Engineer: The target is a bacterial DUF4388 domain-containing protein: MEEFLYKALMLADFTREHAIRYVVNAEFNEAALYFKDGSFLQFEHKGRDKRWARPSTDDTTAAGICGALRQFRLNAKHLQLFFEDGSDAEFFAGKLP

The starting antibody Fv, numbered sequentially along each chain, is: VH: QVQLQQPGADLVRPGVSVKLSCKASGYTFTDYYINWVKQRPGQGLEWIGMIFPGSGFIRLSQKFKDKATLTVDKSSSTAYMQLSSPTSEDSAVYYCARQTLEDLIMDYWGQGTLVTVSA VL: DIVLTQSPASLTVSLGQRATISCRASKSLLMSTDNFLEWYQQKPGQPPKLLIYRASTLQSGIPARFSGSGSRTDFTLTINPVEADDVATYYCQQHLFHLITFGGGTKLEIK

Here is the predicted structure of the unmutated complex.
């Protein structure tokens, strides 16, 4: 996973290539990003200082991406992911291109 | 024609693990989830878990995480669910169902396997 | 775990009447613009059959007398008019975060 990521794409580009859908609740405090391999990454924001990202299971695209996240932001506009390699990606609700 | 073929019945001795099969045809096996659903006689539907054959992604109900093991054989387009240490509580019909990646709906179901755990 | 509570547990109607089945979720099922809620019909001796998905979208091949409504935590399946072929048990189901649960079922009978 890591070698593949570093050889082919920045972490943001890899994430965009594999993501298929982003969904978020009405309060913008719980969301999920779904991937081509059937896994998903779940995001929670509980109060201003409590944020979690969790993969659906180990050894998947979601797990690899989760391990490479430095931070995320979740609001009414988008989900924004900030990666260890300094890249970032934005996702808007719905089916992704 | 999408089909999920399951054996109609399986008679099982208590404590002897059983492996149920679900053979898929008519579609690309690795592009869809397979779910397993339990239904005891005269009772409702219980979700056991899902597997995505293309990657091996698995999600299990908390109730079944120590009871059920989900695997696939991609070469034969067959999904399996193994029940460990069966008891009479495991006597039920077990369905497999295909779930789409796009809409997350269970659009095709097998006919179910009736598992009877003998006393 | 998200609990789905269906009511009533059983329902008897005359042919041609409207049947209304309720499903209440312990947590909002609305993500973006979609409710992660499906309805199934199950006749005796058969696997479940998908009727409605995303709370209100009719599955291909299902008669228009079936409809779904509601959002967030309160959902309704409506059968209007009820026909003899509709004798079955109906289940709601949610799939939020791939942790699937079913409602307890509503048995529809015709008098």
């Amino acid at each position: 996973m890591e070698e593949f990521l570093y050889k082919a794409l920045m972490l943001a580009d890899f994430t965009r290539e594999h993501a298929i859908r982003y969904v978020v609740n009405a309060e913008f405090n719980e969301a999920a990003l779904y991937f081509k391999d059937g896994s998903f990454l779940q995001f929670e924001h509980k109060g201003r200082d409590k944020r979690w990202a969790r993969p659906s299971t180990d050894d998947t695209t979601a797990a690899g991406i989760c391990g490479a996240l430095r931070q995320f932001r979740l609001n009414a506009k988008h989900l924004q992911l900030f990666f260890e390699d300094g890249s970032d990606a934005e996702f808007f609700a719905g089916k992704l291109p | 024609q999408v089909q999920l073929q399951q054996p109609g019945a399986d008679l099982v001795r208590p404590g002897v693990s059983v492996k149920l099969s679900c053979k898929a045809s008519g579609y690309t096996f690795t592009d869809y989830y397979i779910n397993w659903v339990k239904q005891r006689p005269g009772q409702g539907l219980e979700w056991i878990g899902m597997i995505f054959p293309g990657s091996g992604f698995i999600r299990l109900s908390q109730k079944f995480k120590d009871k059920a093991t989900l695997t696939v054989d991609k070469s034969s387009s067959t999904a399996y669910m193994q029940l460990s240490s069966p008891t009479s509580e495991d006597s039920a019909v077990y369905y497999c169902a295909r779930q789409t990646l796009e809409d997350l709906i269970m659009d095709y179901w097998g006919q179910g396997t009736l598992v009877t755990v003998s006393a | 775990d998200i609990v789905l509570t269906q009511s009533p547990a059983s329902l008897t109607v005359s042919l041609g009447q409207r049947a209304t089945i309720s499903c209440r979720a312990s947590k909002s099922l609305l993500m973006s613009t979609d409710n992660f809620l499906e309805w199934y019909q199950q006749k005796p001796g058969q696997p479940p059959k998908l009727l409605i998905y995303r709370a209100s979208t009719l599955q291909s091949g299902i008669p228009a007398r079936f409809s779904g409504s509601g959002s967030r935590t309160d959902f309704t399946l409506t059968i209007n008019p009820v026909e003899a072929d509709d004798v079955a048990t109906y289940y709601c189901q949610q799939h939020l975060f791939h942790l699937i649960t079913f409602g307890g079922g509503t048995k529809l009978e015709i008098k």

Analyst: All structures and binding effects here are computed predictions, not laboratory measurements.

Engineer: What does the first trial give, with tyrosine in place of heavy Ser55 and methionine in place of heavy Leu101?

Analyst: The pair is strongly disfavored by the calculation. In the parent sequence, Ser55 in CDR-H2 hydrogen-bonds to the backbone of target Asp37, while Leu101 in CDR-H3 rests against target Ile20 and Lys36. The variant cannot be placed reliably, and neither edit can be blamed individually.

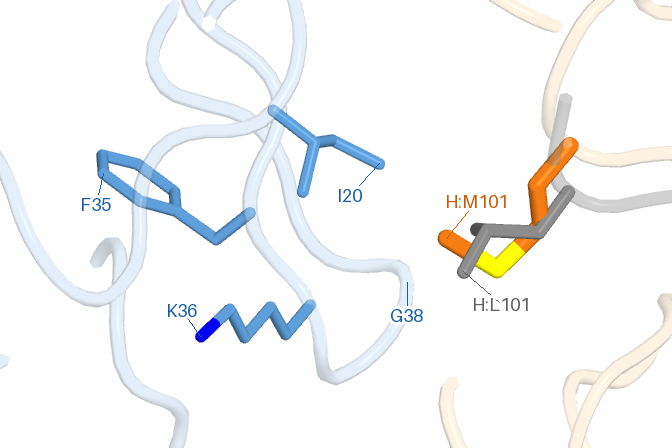
Methionine in place of heavy Leu101 near target Ile20 and Lys36, with the old side chain gray, the new one orange and target residues blue. Only one of the repeated predictions is pictured each time, with dashes for its possible hydrogen bonds; the text goes by what most predictions agree on, which may be fewer bonds.

Engineer: And threonine in place of heavy Phe57?

Analyst: Predicted binding is essentially unchanged. This CDR-H2 ring lies across target Gly38, Ser39, Phe40, Ser56 and Thr57, of which threonine reaches only Ser39 and Thr57. Light His98 also loses target Tyr34. However, the heavy Ile58 backbone gains a hydrogen bond to target Thr57, and light Phe97 reaches target Ala31, which may compensate. Phe57 stays.

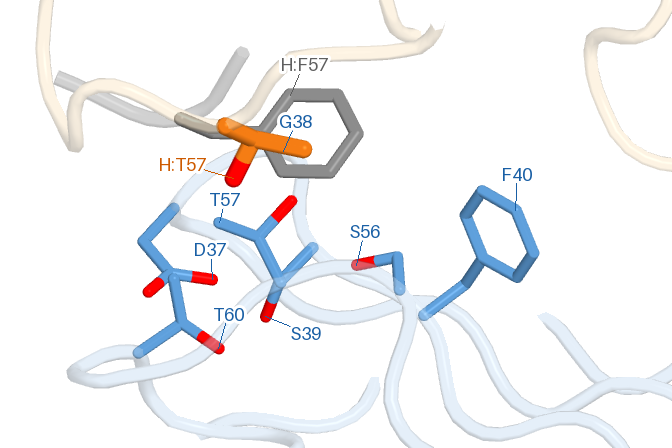
Threonine in place of heavy Phe57, with target Ser39, Phe40 and Thr57.

Engineer: What about histidine in place of heavy Ser55?

Analyst: That is expected to hurt badly. Serine's hydrogen bond to the target Asp37 backbone gives way to an uncertain binding arrangement. A ring probably cannot fit where the small hydroxyl sits, which could also explain the earlier result with tyrosine.

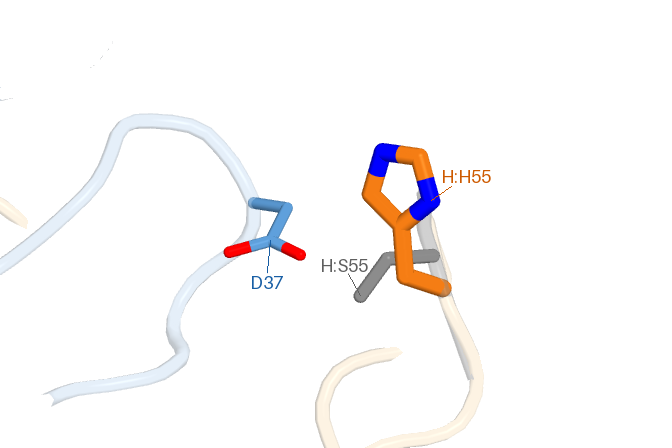
Histidine in place of heavy Ser55, beside target Asp37.

Engineer: How does phenylalanine in place of light Lys27 fare?

Analyst: It is inferior by the score. The CDR-L1 lysine forms a salt bridge with target Glu30, which the uncharged ring only grazes. Heavy Ile58 gains its backbone bond, but other contacts go, including the salt bridge from heavy Glu102 to target Lys95. Lost charge pairing is the likely cost.

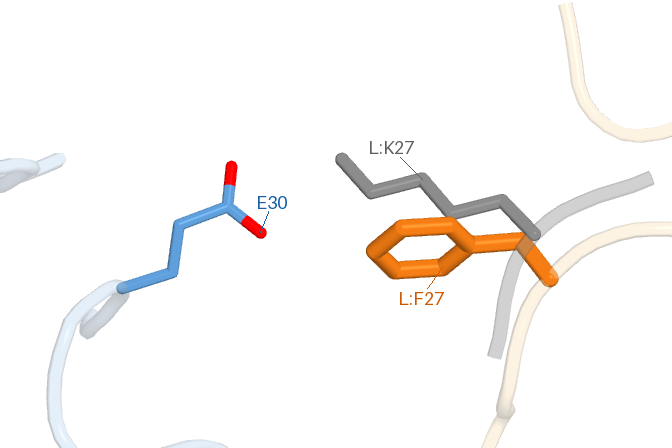
Phenylalanine in place of light Lys27, beside target Glu30.

Engineer: Suppose we have asparagine in place of heavy Tyr33 and tyrosine in place of heavy Phe52?

Analyst: The predicted effect is strongly negative. Tyr33 in CDR-H1 touches target Gly38 and hydrogen-bonds to its backbone, while Phe52 in CDR-H2 covers target Asp37 and Gly38. Glycine leaves the backbone exposed, which plausibly suits these rings. With both changed, no dependable complex emerges, and their separate effects are unknown.

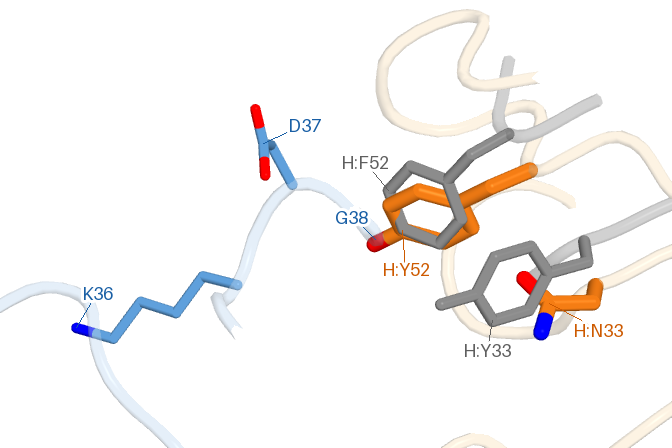
Asparagine in place of heavy Tyr33 and tyrosine in place of heavy Phe52, near target Lys36, Asp37 and Gly38.

Engineer: What happens with leucine in place of light His98?

Analyst: Predicted binding is improved. At this CDR-L3 position, both residues lie against target Tyr34 and Phe40. The partners are the same, so the gain may come from a nonpolar side chain suiting that aromatic surface better than polar histidine. Leu98 joins the parent sequence.

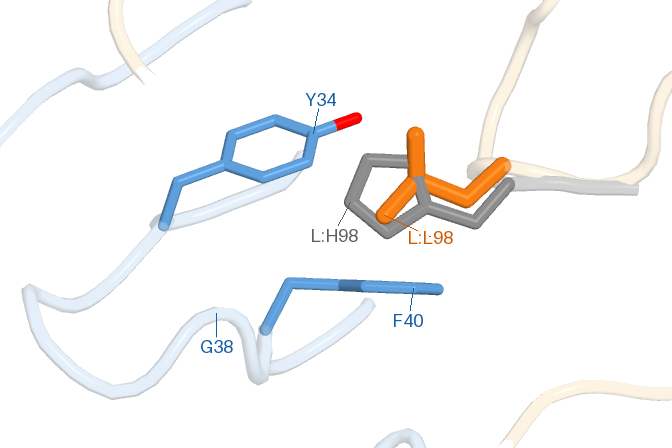
Leucine in place of light His98, with target Tyr34 and Phe40.

Engineer: And tyrosine in place of heavy Phe57, together with glutamine in place of heavy Glu102?

Analyst: The calculation disfavors the combination. Tyrosine hydrogen-bonds to target Ser56 and reaches Thr60, but leaves Phe40 and Thr57. In CDR-H3, glutamine keeps the backbone hydrogen bond to target Arg21 but loses glutamate's salt bridge to target Lys95. The missing charge may matter, though this trial cannot separate the edits.

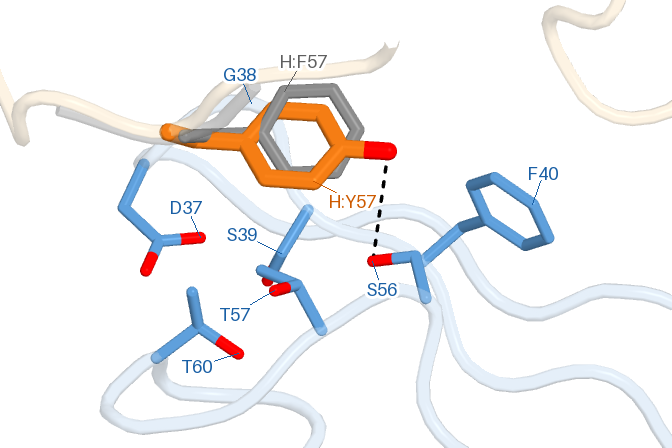
Tyrosine in place of heavy Phe57, with target Phe40, Ser56, Thr57 and Thr60.

Engineer: How about glutamine in place of heavy Phe57?

Analyst: By the score, it is far inferior. Glutamine hydrogen-bonds to target Ser56, Thr57 and the Gly38 backbone, but gives up the ring's contact with target Phe40. Heavy Leu104 also loses target Tyr34. Threonine was tolerated without touching Phe40, so that loss is not a sufficient explanation. Perhaps the new bonds do not repay the cost of immobilizing a long polar side chain and stripping its water.

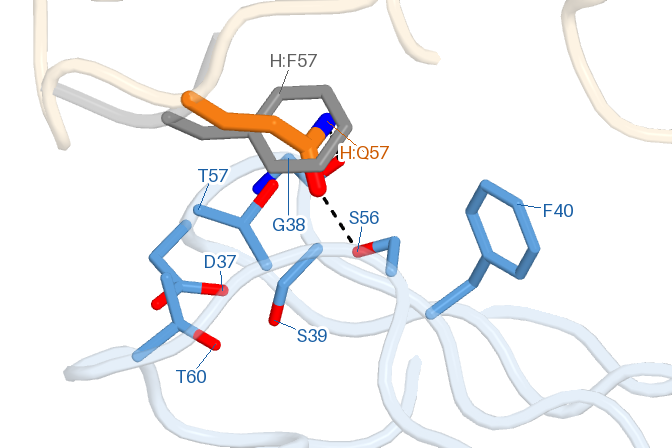
Glutamine in place of heavy Phe57, with target Gly38, Phe40, Ser56 and Thr57.

Engineer: What does arginine in place of heavy Ser55 do?

Analyst: Predicted binding is sharply reduced. Despite its opposite charge, arginine merely brushes target Asp37, along with Thr60. Serine's bond to the backbone is gone, and heavy Arg59 loses target Phe40. As with histidine and tyrosine, the side chain seems too large for the site.

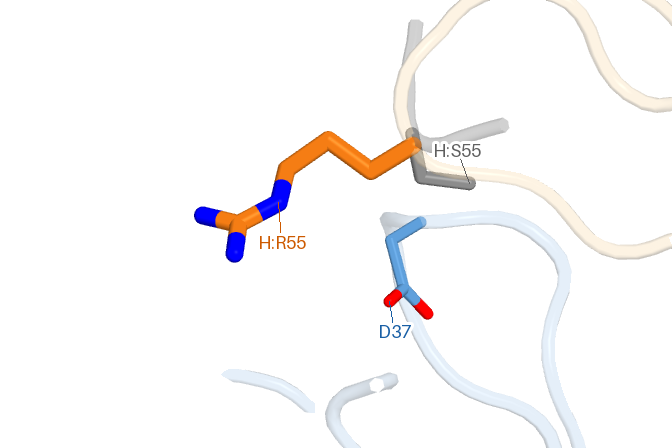
Arginine in place of heavy Ser55, beside target Asp37.

Engineer: And valine in place of light Phe97?

Analyst: This edit is expected to hurt considerably. The CDR-L3 phenylalanine spans target Glu30, Ala32, Phe40 and Gln42, whereas the valine variant has no trustworthy placement. Valine is also hydrophobic, but probably too short to cover that stretch of strands.

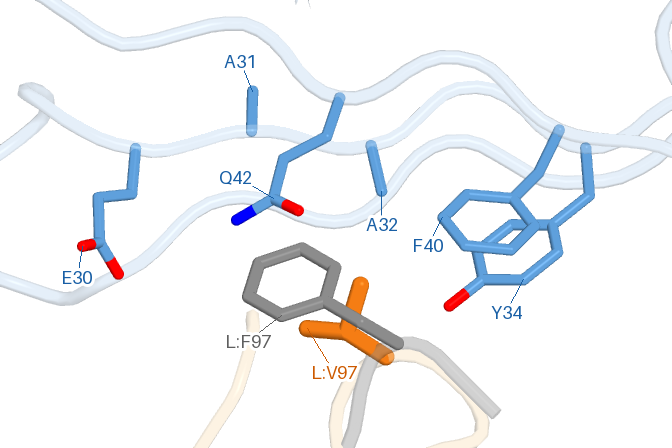
Valine in place of light Phe97, with target Glu30, Ala32, Phe40 and Gln42.

Engineer: What about isoleucine in place of light Thr33 and asparagine in place of light His95?

Analyst: The pair is favored by the calculation. Neither position, in CDR-L1 and CDR-L3 respectively, touches the target consistently before or after. Elsewhere, heavy Phe57 gains contact with target Pro55, and the heavy Ile58 backbone bonds to target Thr57. The effect may be indirect, through loop shape, and cannot be assigned to either edit. Both enter the parent sequence.

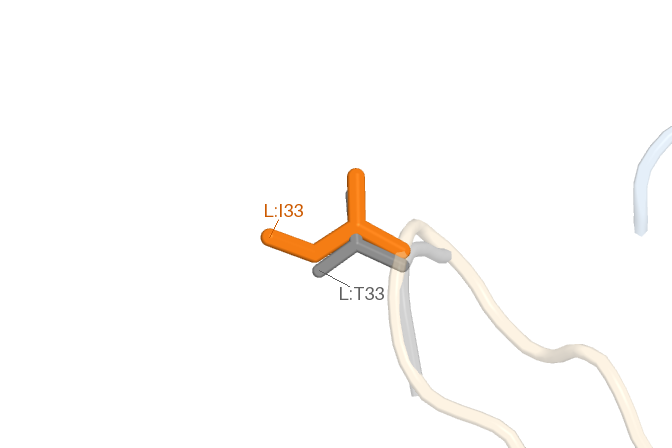
Isoleucine in place of light Thr33, with no target residue near enough to draw.

Engineer: How does leucine in place of heavy Tyr33 do?

Analyst: Its predicted effect is very negative. Tyrosine's hold on target Gly38 is replaced by an uncertain fit for the whole antibody. Like asparagine earlier, leucine lacks the ring and the reach, so it probably cannot bond to that backbone.

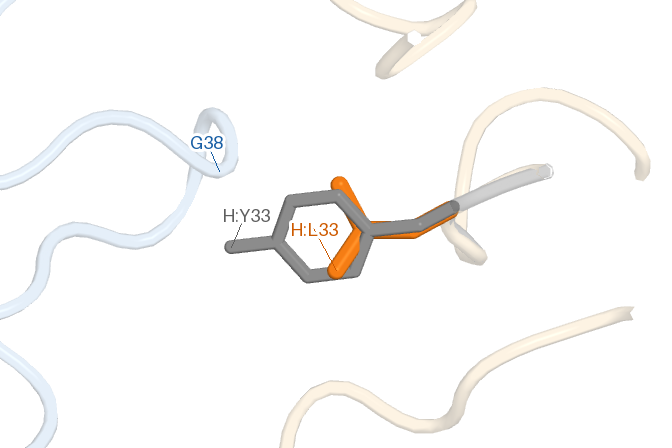
Leucine in place of heavy Tyr33 near target Gly38, with the variant overlaid on the parent sequence's pose.

Engineer: And tyrosine in place of light Lys27?

Analyst: Predicted binding is greatly reduced. The salt bridge to target Glu30 becomes a hydrogen bond. Both aromatic replacements thus suggest that positive charge matters here, though the contacts do not explain why tyrosine's penalty is so large.

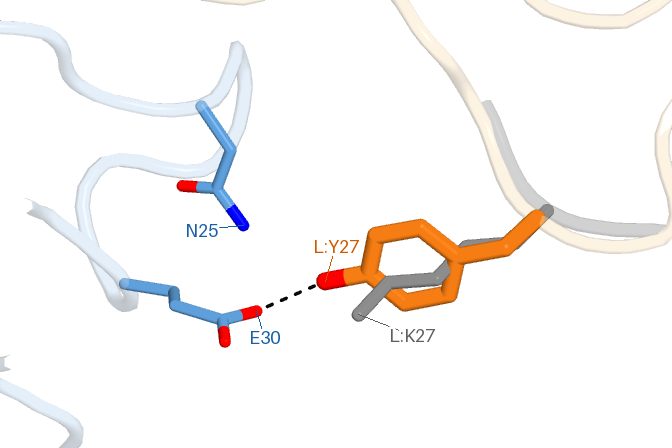
Tyrosine in place of light Lys27, with target Asn25 and Glu30.

Engineer: What comes of leucine in place of heavy Arg59?

Analyst: It is disfavored by the calculation. Both side chains at this CDR-H2 position lie against target Phe40 and Pro55, so the contacts give no clear reason. Arginine's length or charge may suit the site better.

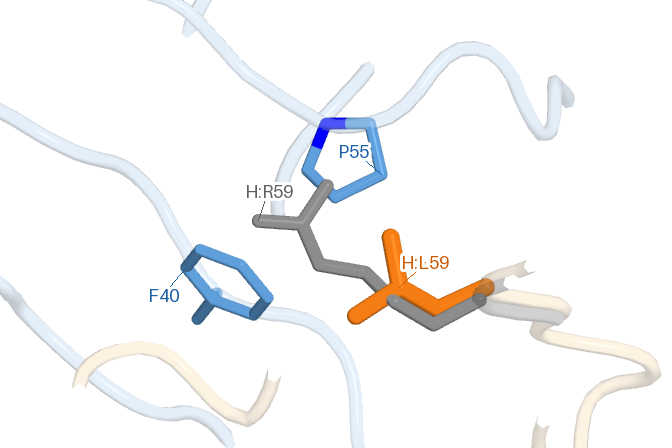
Leucine in place of heavy Arg59, with target Phe40 and Pro55.

Engineer: And phenylalanine in place of heavy Leu104?

Analyst: The predicted effect is about neutral. Either CDR-H3 residue meets target Tyr34, and the larger ring finds no additional partner. Leu104 stays.

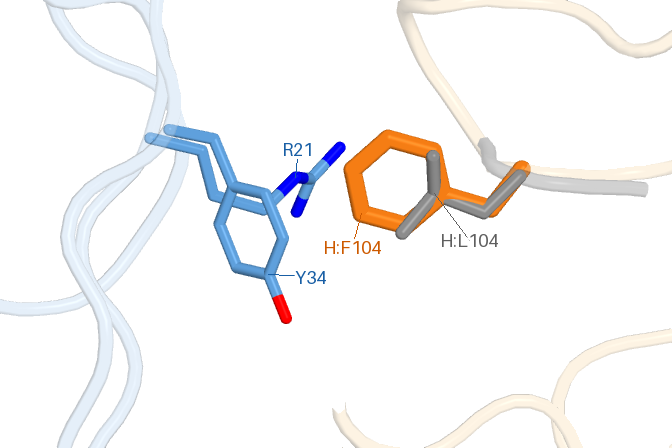
Phenylalanine in place of heavy Leu104, with target Arg21 and Tyr34.

Engineer: Which design is best overall?

Analyst: The one carrying light Ile33, Asn95 and Leu98, with the heavy chain unchanged. Its predicted binding is much improved over the start, and its modelled interface is confident.

Its sequence is: VH: QVQLQQPGADLVRPGVSVKLSCKASGYTFTDYYINWVKQRPGQGLEWIGMIFPGSGFIRLSQKFKDKATLTVDKSSSTAYMQLSSPTSEDSAVYYCARQTLEDLIMDYWGQGTLVTVSA VL: DIVLTQSPASLTVSLGQRATISCRASKSLLMSIDNFLEWYQQKPGQPPKLLIYRASTLQSGIPARFSGSGSRTDFTLTINPVEADDVATYYCQQNLFLLITFGGGTKLEIK

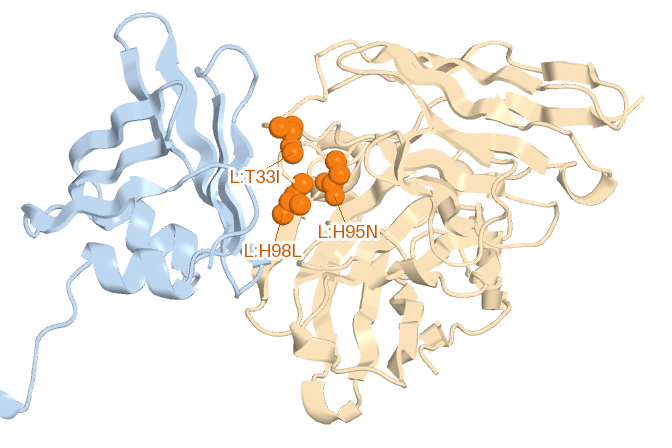
The final complex, with the target pale blue, the antibody pale orange and side chains that differ from the start as orange spheres.

Engineer: So what does this target want from a binder?

Analyst: Around target Asp37 and Gly38, the predictions favor aromatic heavy Tyr33 and Phe52 beside small heavy Ser55, with hydrogen bonds to the target backbone. Over the strands bearing target Tyr34 and Phe40, they favor a large ring at light 97 and nonpolar leucine at light 98. Heavy 104 accepts leucine or phenylalanine, and heavy 57 phenylalanine or threonine.

They also favor keeping light Lys27 opposite target Glu30 and, less certainly, heavy Glu102 opposite target Lys95. Light Ile33 and Asn95 are favored as a pair, without steady target contact.

The edits to avoid, by these predictions, are bulky side chains at heavy 55, smaller ones at heavy 33 or light 97, aromatics at light 27, glutamine at heavy 57 and leucine at heavy 59.